# Editing a Minibinder Against the Ribonuclease VapC

The starting design is a 76-residue minibinder that lays two helices, and the loop between them, against the bacterial ribonuclease VapC.

Target sequence: MIVVDTNILAHTWLPSEEKPRILELLQIDHEWVAPILWRSEMRSVLAKFLRKGLLTEAQANEIASTAEDHMTGREFQVPTRMVLSLLSSSRLSSYDCEFVALARMQDVPLVTFERRIPKEFPDQAWHIDDFLKRGRRA

Starting binder: MRMLINLFRKLLELGKKAPDLISDEFLSFAREFLEVFIEVMRKEMSEEDREEFEEEIEELEEELEEMEEEYRRRRR

Modelled complex:
Amino acid sequence: MIVVDTNILAHTWLPSEEKPRILELLQIDHEWVAPILWRSEMRSVLAKFLRKGLLTEAQANEIASTAEDHMTGREFQVPTRMVLSLLSSSRLSSYDCEFVALARMQDVPLVTFERRIPKEFPDQAWHIDDFLKRGRRA
Amino acid sequence: MRMLINLFRKLLELGKKAPDLISDEFLSFAREFLEVFIEVMRKEMSEEDREEFEEEIEELEEELEEMEEEYRRRRR
Repeated sequence: MIVVDTNILAHTWLPSEEKPRILELLQIDHEWVAPILWRSEMRSVLAKFLRKGLLTEAQANEIASTAEDHMTGREFQVPTRMVLSLLSSSRLSSYDCEFVALARMQDVPLVTFERRIPKEFPDQAWHIDDFLKRGRRA
Repeated sequence: MRMLINLFRKLLELGKKAPDLISDEFLSFAREFLEVFIEVMRKEMSEEDREEFEEEIEELEEELEEMEEEYRRRRR
């Protein structure tokens, strides 16, 4: 079981050149969890696709609905106190700290496309390329 | 395993509900996803446990094949 960031979910359900990395991640660990915040971040990603004319509203709704159905039962709220503690000890956004907080609560890795998160929390977070290398060696 | 087959099922449902999203990339991802599922199943499950999923996998593979055929027909 791993915590995934919103970009992993976006690359899974939206057109993306990162599909080979997503497939490899699914092969290593397909039990994904996330903070409920991921829904709001996904909507922001979808808004960019809509404004660029890359998706219709109907397509964006189907993608959002499908991604949310995938994550149903695997979404969590994190305590504000925990998020604020992580904020105090890092330069990450509160949104990034929610993912780190969930990973600590579940005692599992956070896998992310962001290098800044593993840099700030190396004991909890992995850049996806580093996580995939670890999975190959096992 | 139920989680992984449900994910594949939802990918196919997305293609059915939003056919304009079906592309070479979409179908390649779906086909490769099916291969990943089969490989994970072989590694993690006994032959007897695999029987639970075989009928469902066959149905989903047939759905993917129909989607691929329809896509090719539309491009002609």

The binder's first helix runs past VapC's Trp13 and His70 toward Glu62 and Ile63. The loop reaches the target's Gln59, and the second helix lies along its Lys19, Ile22, Leu23, Leu26 and Gln27.

All structures here are computed, and every effect on binding comes from a calculated interface score rather than an experiment. Each variant is compared with the template, the best design up to that point. Edited residues always belong to the binder.

## E32Q

Glu32, on the second helix, rests against VapC's Leu23. What happens when glutamine replaces it?

Prediction: Binding is about the same, and the template stays. Gln32 keeps the contact, which suggests that Leu23 is indifferent to the charge at this side chain's tip.

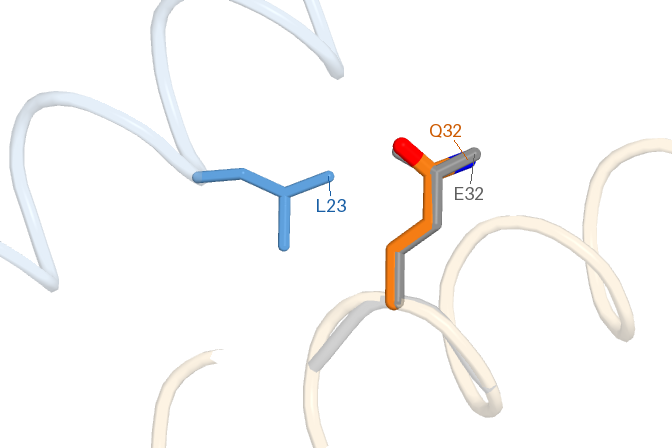
E32Q beside VapC's Leu23, with the old side chain in gray, the new one in orange and the target in blue. Dashes in these pictures mark polar contacts in a single prediction; the discussion ignores those that don't recur across predictions.

## D20Y

Asp20, in the loop, only grazes the target's Gln59. How does tyrosine fare here?

Prediction: The variant is predicted to bind worse. Tyr20 settles against Gln59, but the binder's Lys10 loses touch with VapC's His70. That loss alone is a weak explanation; the loop may also prefer a small, polar residue.

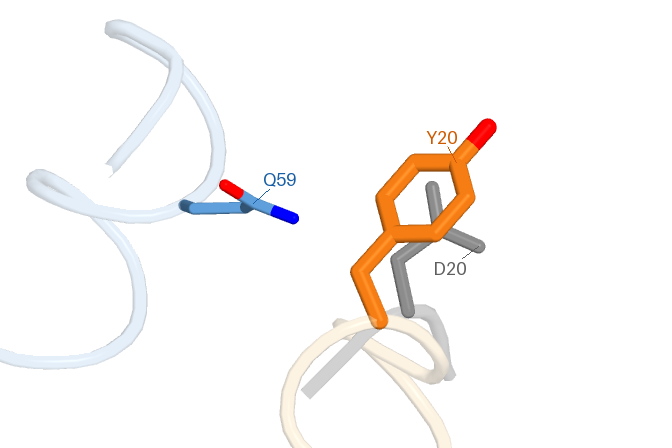
D20Y with VapC's Gln59.

## L21H

Leu21, also in the loop, lies against VapC's Gln59 and Ile63. What does histidine do in its place?

Prediction: Predicted binding is weaker. His21 hydrogen-bonds to the backbone of the target's Trp13 and touches Pro15, but leaves Gln59 and Ile63. The binder's Lys10 also trades its His70 contact for a salt bridge with Asp69. The new polar interactions apparently do not repay the lost packing.

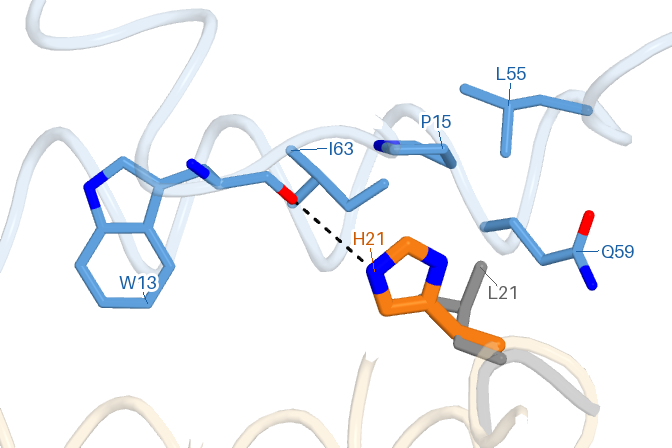
L21H with VapC's Trp13, Pro15, Leu55, Gln59 and Ile63.

## M3P

Met3, at the start of the first helix, contacts the target's Glu31 and Arg74. What follows from a proline here?

Prediction: The score hardly moves, and the edit is set aside. Pro3 only brushes VapC's His30 and Arg74, and the binder's Val36 slips off Leu26. Proline is often tolerated in a helix's first turn, and methionine's contacts seem to contribute little.

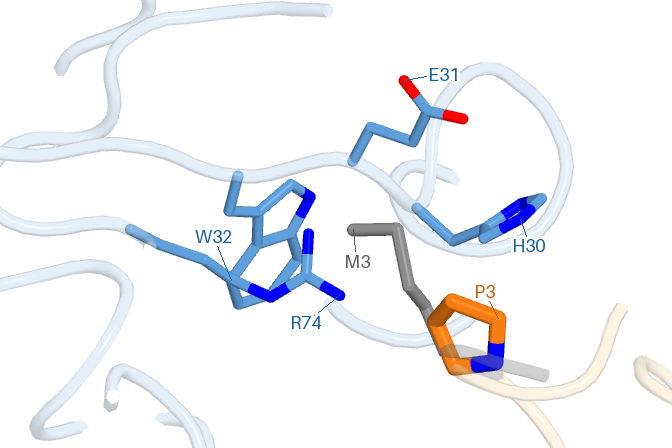
M3P with VapC's His30, Glu31, Trp32 and Arg74.

## L7A

Leu7, on the first helix, sits among VapC's Trp13, Leu26 and His70. What is the effect of alanine?

Prediction: The variant is predicted to bind better and becomes the template. Ala7 still touches Trp13 and His70, though not Leu26. Elsewhere, the binder's Met3 reaches His70, its Lys10 leaves His70 and forms a salt bridge with Asp69, and its Glu44 hydrogen-bonds to His30. The binder's Glu25 loses a hydrogen bond to the backbone of Ser16.

Leucine may have crowded this spot, so that a lone methyl group lets the helices seat more comfortably.

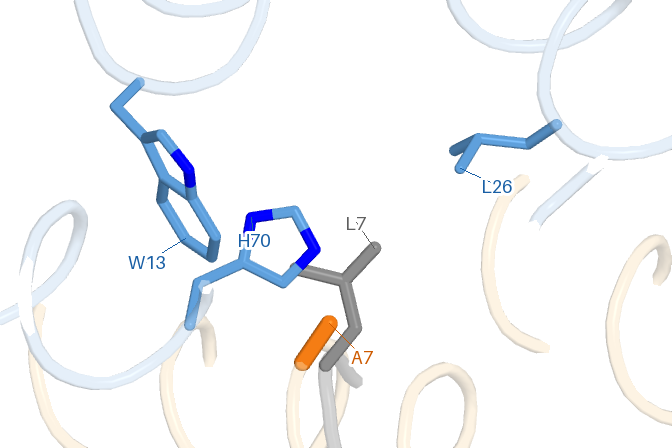
L7A with VapC's Trp13, Leu26 and His70.

## E44D

In the new template, Glu44 on the second helix hydrogen-bonds to VapC's His30. How does aspartate compare?

Prediction: No real change is expected, so Glu44 stays. Asp44, one carbon shorter, makes no lasting contact with the target. The hydrogen bond therefore looks dispensable.

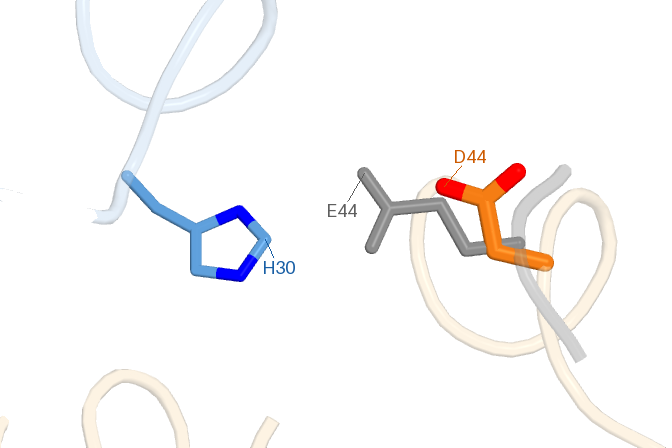
E44D with VapC's His30.

## E44L

What if the same Glu44, the partner of VapC's His30, becomes leucine?

Prediction: This edit is expected to hurt. Leu44 also finds nothing to hold on the target. Since aspartate loses the same hydrogen bond harmlessly, the cost may come from removing the negative charge or exposing a greasy side chain.

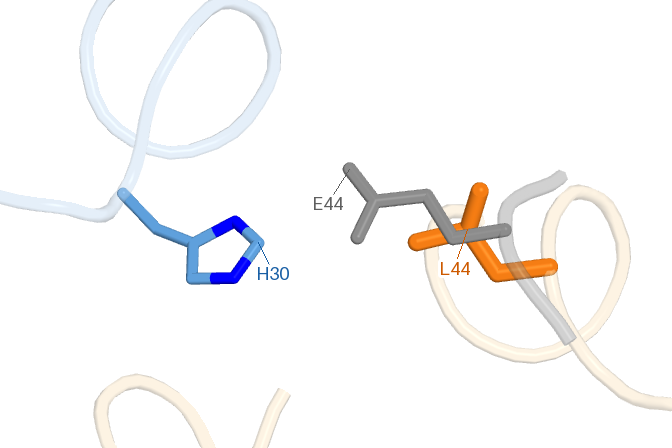
E44L with VapC's His30.

## F29T

Phe29, on the second helix, nestles against the target's Lys19, Ile22 and Leu23. How does threonine perform there?

Prediction: The variant is far inferior by the score. The model cannot place the binder reliably, so there are no new contacts to interpret. Threonine is probably too small to cover the surface that the aromatic ring fills, and it is also a poorer helix former.

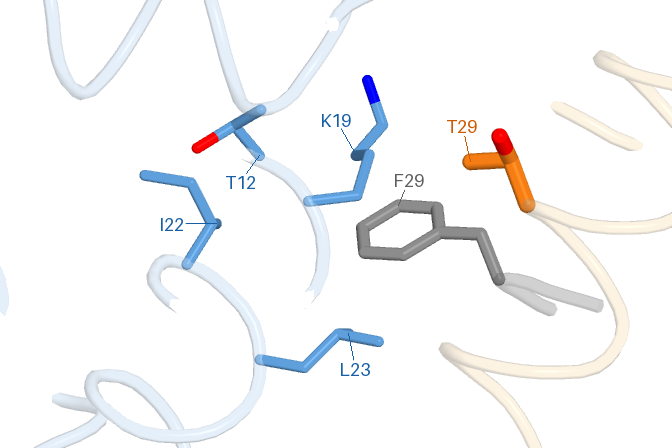
F29T with VapC's Thr12, Lys19, Ile22 and Leu23.

## K10R

Lys10, on the first helix, leans on VapC's Asp69 and forms a salt bridge with it. What does arginine change?

Prediction: Expected binding is essentially level, and lysine is kept. Arg10 touches Asp69 without the salt bridge, suggesting that a long, basic residue serves whether or not the charges pair closely.

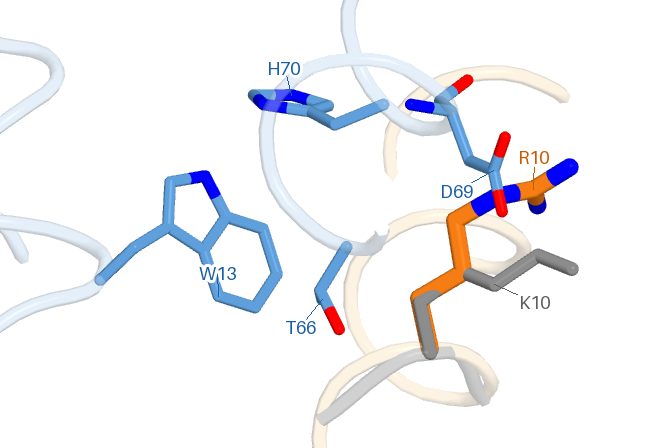
K10R with VapC's Trp13, Thr66, Asp69 and His70.

## L11Y

Leu11, on the first helix, presses against the target's Trp13. What comes of putting tyrosine there?

Prediction: The variant is predicted to bind much more weakly. Tyr11 still meets Trp13, and the binder's Glu25 regains its hydrogen bond to the backbone of Ser16, so the contacts do not explain the drop. The larger, polar-tipped ring may fit poorly in a space suited to leucine.

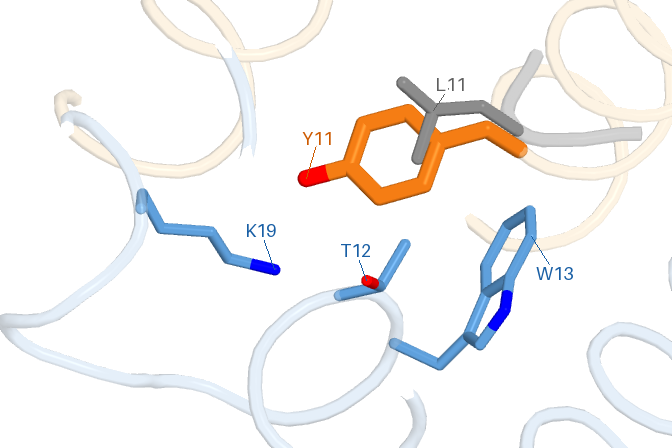
L11Y with VapC's Thr12, Trp13 and Lys19.

## L14I

The binder's Leu14, late in the first helix, contacts VapC's Glu62 and Ile63. How does its isomer, isoleucine, do?

Prediction: Predicted binding is far weaker. Ile14 touches the target's Trp13 and Thr66 instead, and the binder's Lys10 also picks up Thr66. Isoleucine branches closer to the backbone, which probably puts its bulk in the wrong place to reach Glu62 and Ile63.

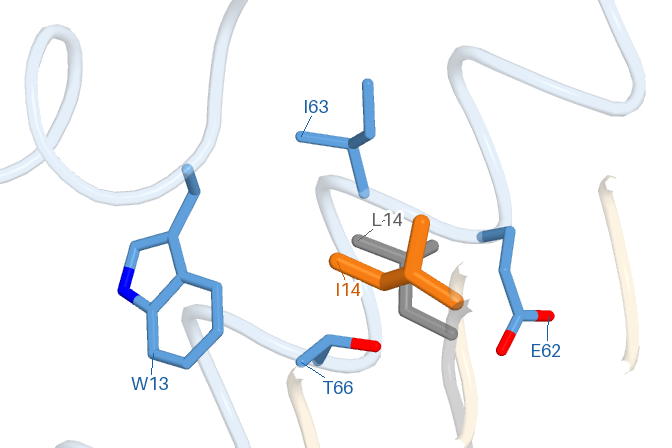
L14I with VapC's Trp13, Glu62, Ile63 and Thr66.

## L21Y

Back in the loop, Leu21 rests on the target's Gln59 and Ile63. What happens with tyrosine?

Prediction: The variant is on a par with the template by the score and is not adopted. Tyr21 keeps both contacts, adds VapC's Pro15 and Leu55, and hydrogen-bonds to the backbone of Trp13. The binder's Asp20 also gains a hydrogen bond to Gln59.

Histidine made the same backbone bond but abandoned Gln59 and Ile63. Covering that pair seems to matter more than adding partners.

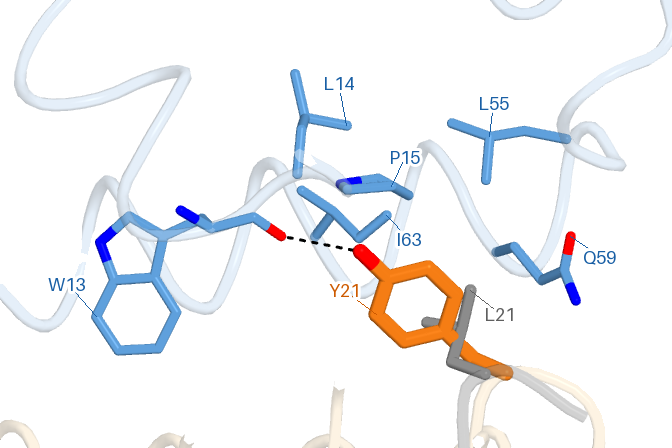
L21Y with VapC's Trp13, Leu14, Pro15, Leu55, Gln59 and Ile63.

## V36A

Val36, on the second helix, touches VapC's Leu23, Leu26 and Gln27. What does alanine do here?

Prediction: The edit is expected to hurt. Ala36 reaches only Gln27. The binder's Phe33 gains contact with Leu23, but its Phe29 loses Ile22 and its Glu44 no longer bonds to His30. Valine's two methyl groups probably fill useful space against the target's leucines.

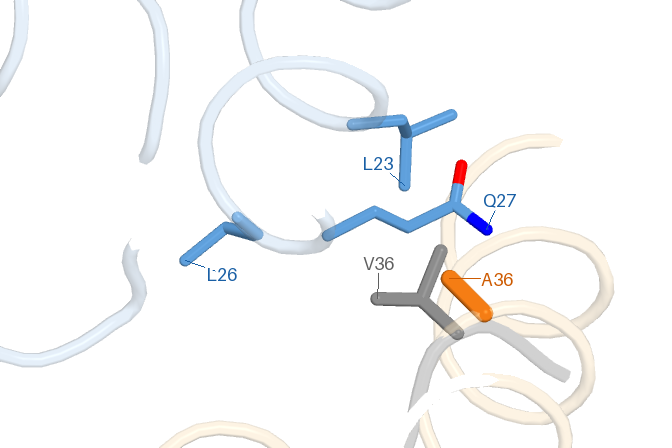
V36A with VapC's Leu23, Leu26 and Gln27.

## E32Q with Ala7 in place

Glu32 still lies against the target's Leu23. How does glutamine fare now that the template carries L7A?

Prediction: Once again the score barely shifts, and Glu32 remains. Gln32 preserves the Leu23 contact, consistent with charge being unimportant here.

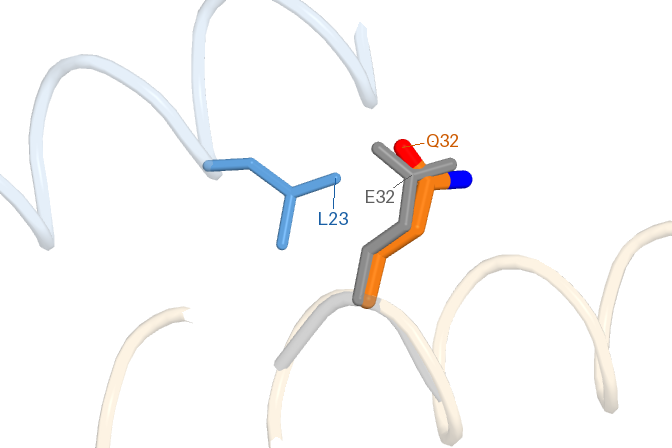
E32Q with VapC's Leu23.

## F29Y

Phe29 sits against VapC's Lys19, Ile22 and Leu23. What is the effect of tyrosine?

Prediction: The variant is predicted to bind more tightly, and the template now carries L7A+F29Y. Tyr29 keeps Lys19 and Leu23, gives up Ile22, and hydrogen-bonds to the backbone of the target's Thr12. The binder's Phe33 also gains contact with Leu23.

Unlike threonine, tyrosine retains the ring and is long enough to deliver a hydroxyl to that backbone. The combination probably accounts for the gain.

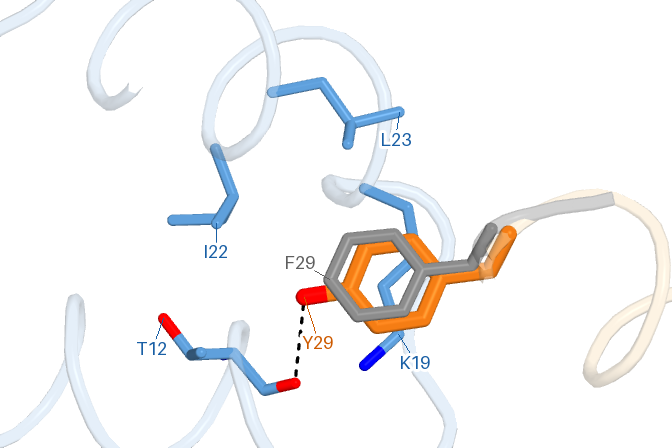
F29Y with VapC's Thr12, Lys19, Ile22 and Leu23.

## A18L

Ala18, in the loop, touches the target's Glu62. How does leucine compare?

Prediction: Predicted binding is about unchanged, so alanine stays. Leu18 adds VapC's Gln59, and the binder's Lys17 switches from resting on Glu62 to forming a salt bridge with it. Meanwhile, the binder's Leu21 loses Ile63. The gains and losses may simply cancel.

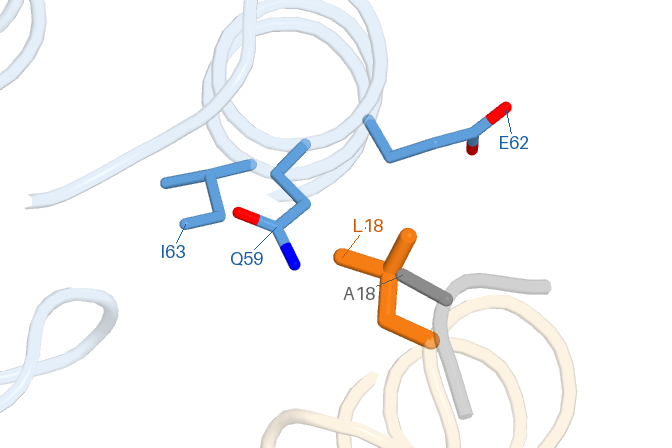
A18L with VapC's Gln59, Glu62 and Ile63.

## E39N

Glu39, on the second helix, hydrogen-bonds to VapC's Gln27. What happens with asparagine?

Prediction: The edit is expected to be neutral and is not kept. The shorter Asn39 only skims Gln27. The hydrogen bond seems to be worth little, perhaps because water can satisfy both partners.

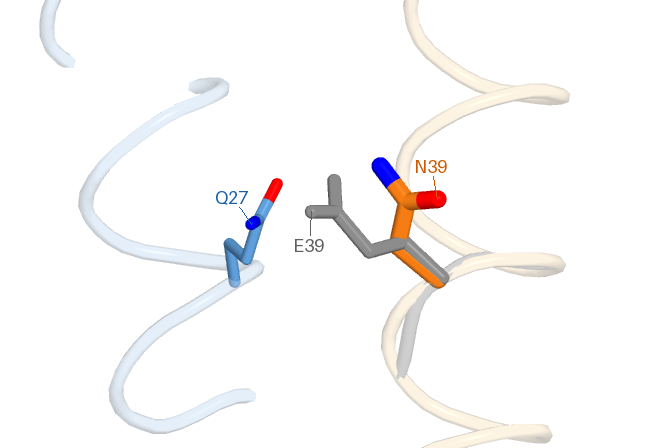
E39N with VapC's Gln27.

## L14I with Ala7 and Tyr29 in place

The binder's Leu14 still contacts the target's Glu62 and Ile63. How does isoleucine do on this template?

Prediction: The variant is predicted to bind far worse. As before, Ile14 shifts to VapC's Trp13 and Thr66, and the binder's Lys10 picks up Thr66. The backbone of the binder's Met1 also loses a hydrogen bond to Glu31. The same shift on two templates points to a need for leucine's shape.

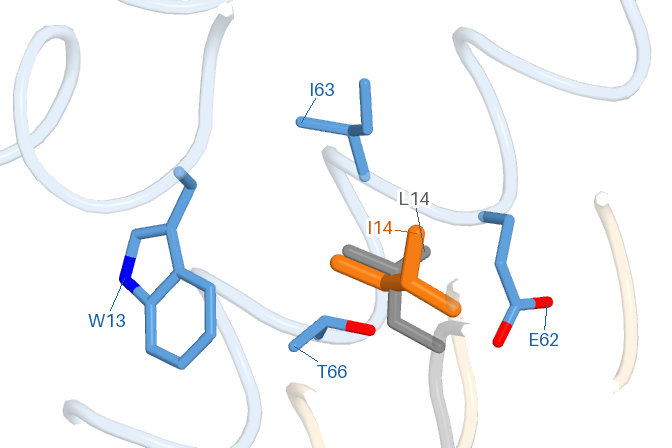
L14I with VapC's Trp13, Glu62, Ile63 and Thr66.

## E39H

What if Glu39, with its hydrogen bond to VapC's Gln27, becomes histidine?

Prediction: The score is much the same, and the template stands. His39 both hydrogen-bonds to Gln27 and lies against it. With glutamate, asparagine and histidine performing alike, this position appears permissive toward polar residues.

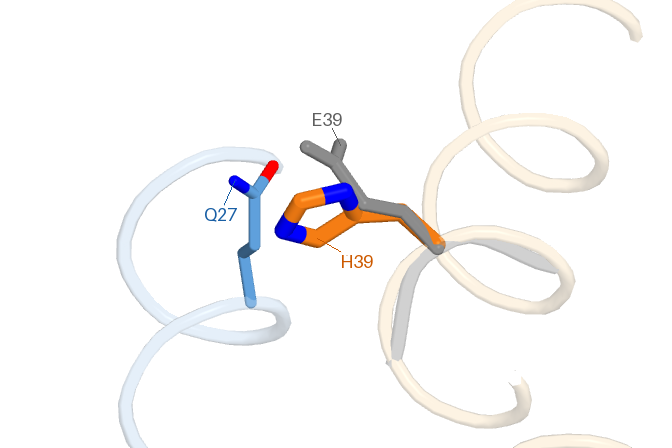
E39H with VapC's Gln27.

## The final design

The best design is L7A+F29Y. It is predicted to bind far better than the starting design, and its interface is modelled with confidence.

Final binder: MRMLINAFRKLLELGKKAPDLISDEFLSYAREFLEVFIEVMRKEMSEEDREEFEEEIEELEEELEEMEEEYRRRRR

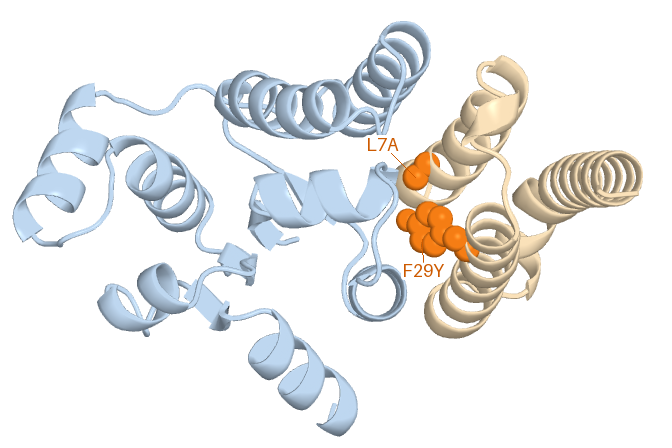
The whole final complex, with VapC in pale blue, the binder in pale orange and the side chains that differ from the start as orange spheres.

## What VapC wants from a binder

On the binder's first helix, the predictions favor a small side chain at position 7, facing VapC's Trp13 and His70. They also favor leucine at 11, against Trp13, and at 14, against Glu62 and Ile63. In the loop, position 21 does best with a residue that covers the target's Gln59 and Ile63, as leucine and tyrosine do.

On the second helix, the predictions favor an aromatic ring at position 29, preferably tyrosine, which lies against VapC's Lys19 and Leu23 while bonding to the backbone of Thr12. Position 36 benefits from valine's bulk against Leu23 and Leu26.

Binder positions 3, 10, 18, 32 and 39 tolerate the replacements tried, and 44 accepts either acidic residue. The predictions argue most strongly against tyrosine at 11, isoleucine at 14 and threonine at 29. They also disfavor tyrosine at 20, histidine at 21, alanine at 36 and leucine at 44. Overall, they favor side chains that fit the space VapC offers, and extra contacts alone are a poor guide.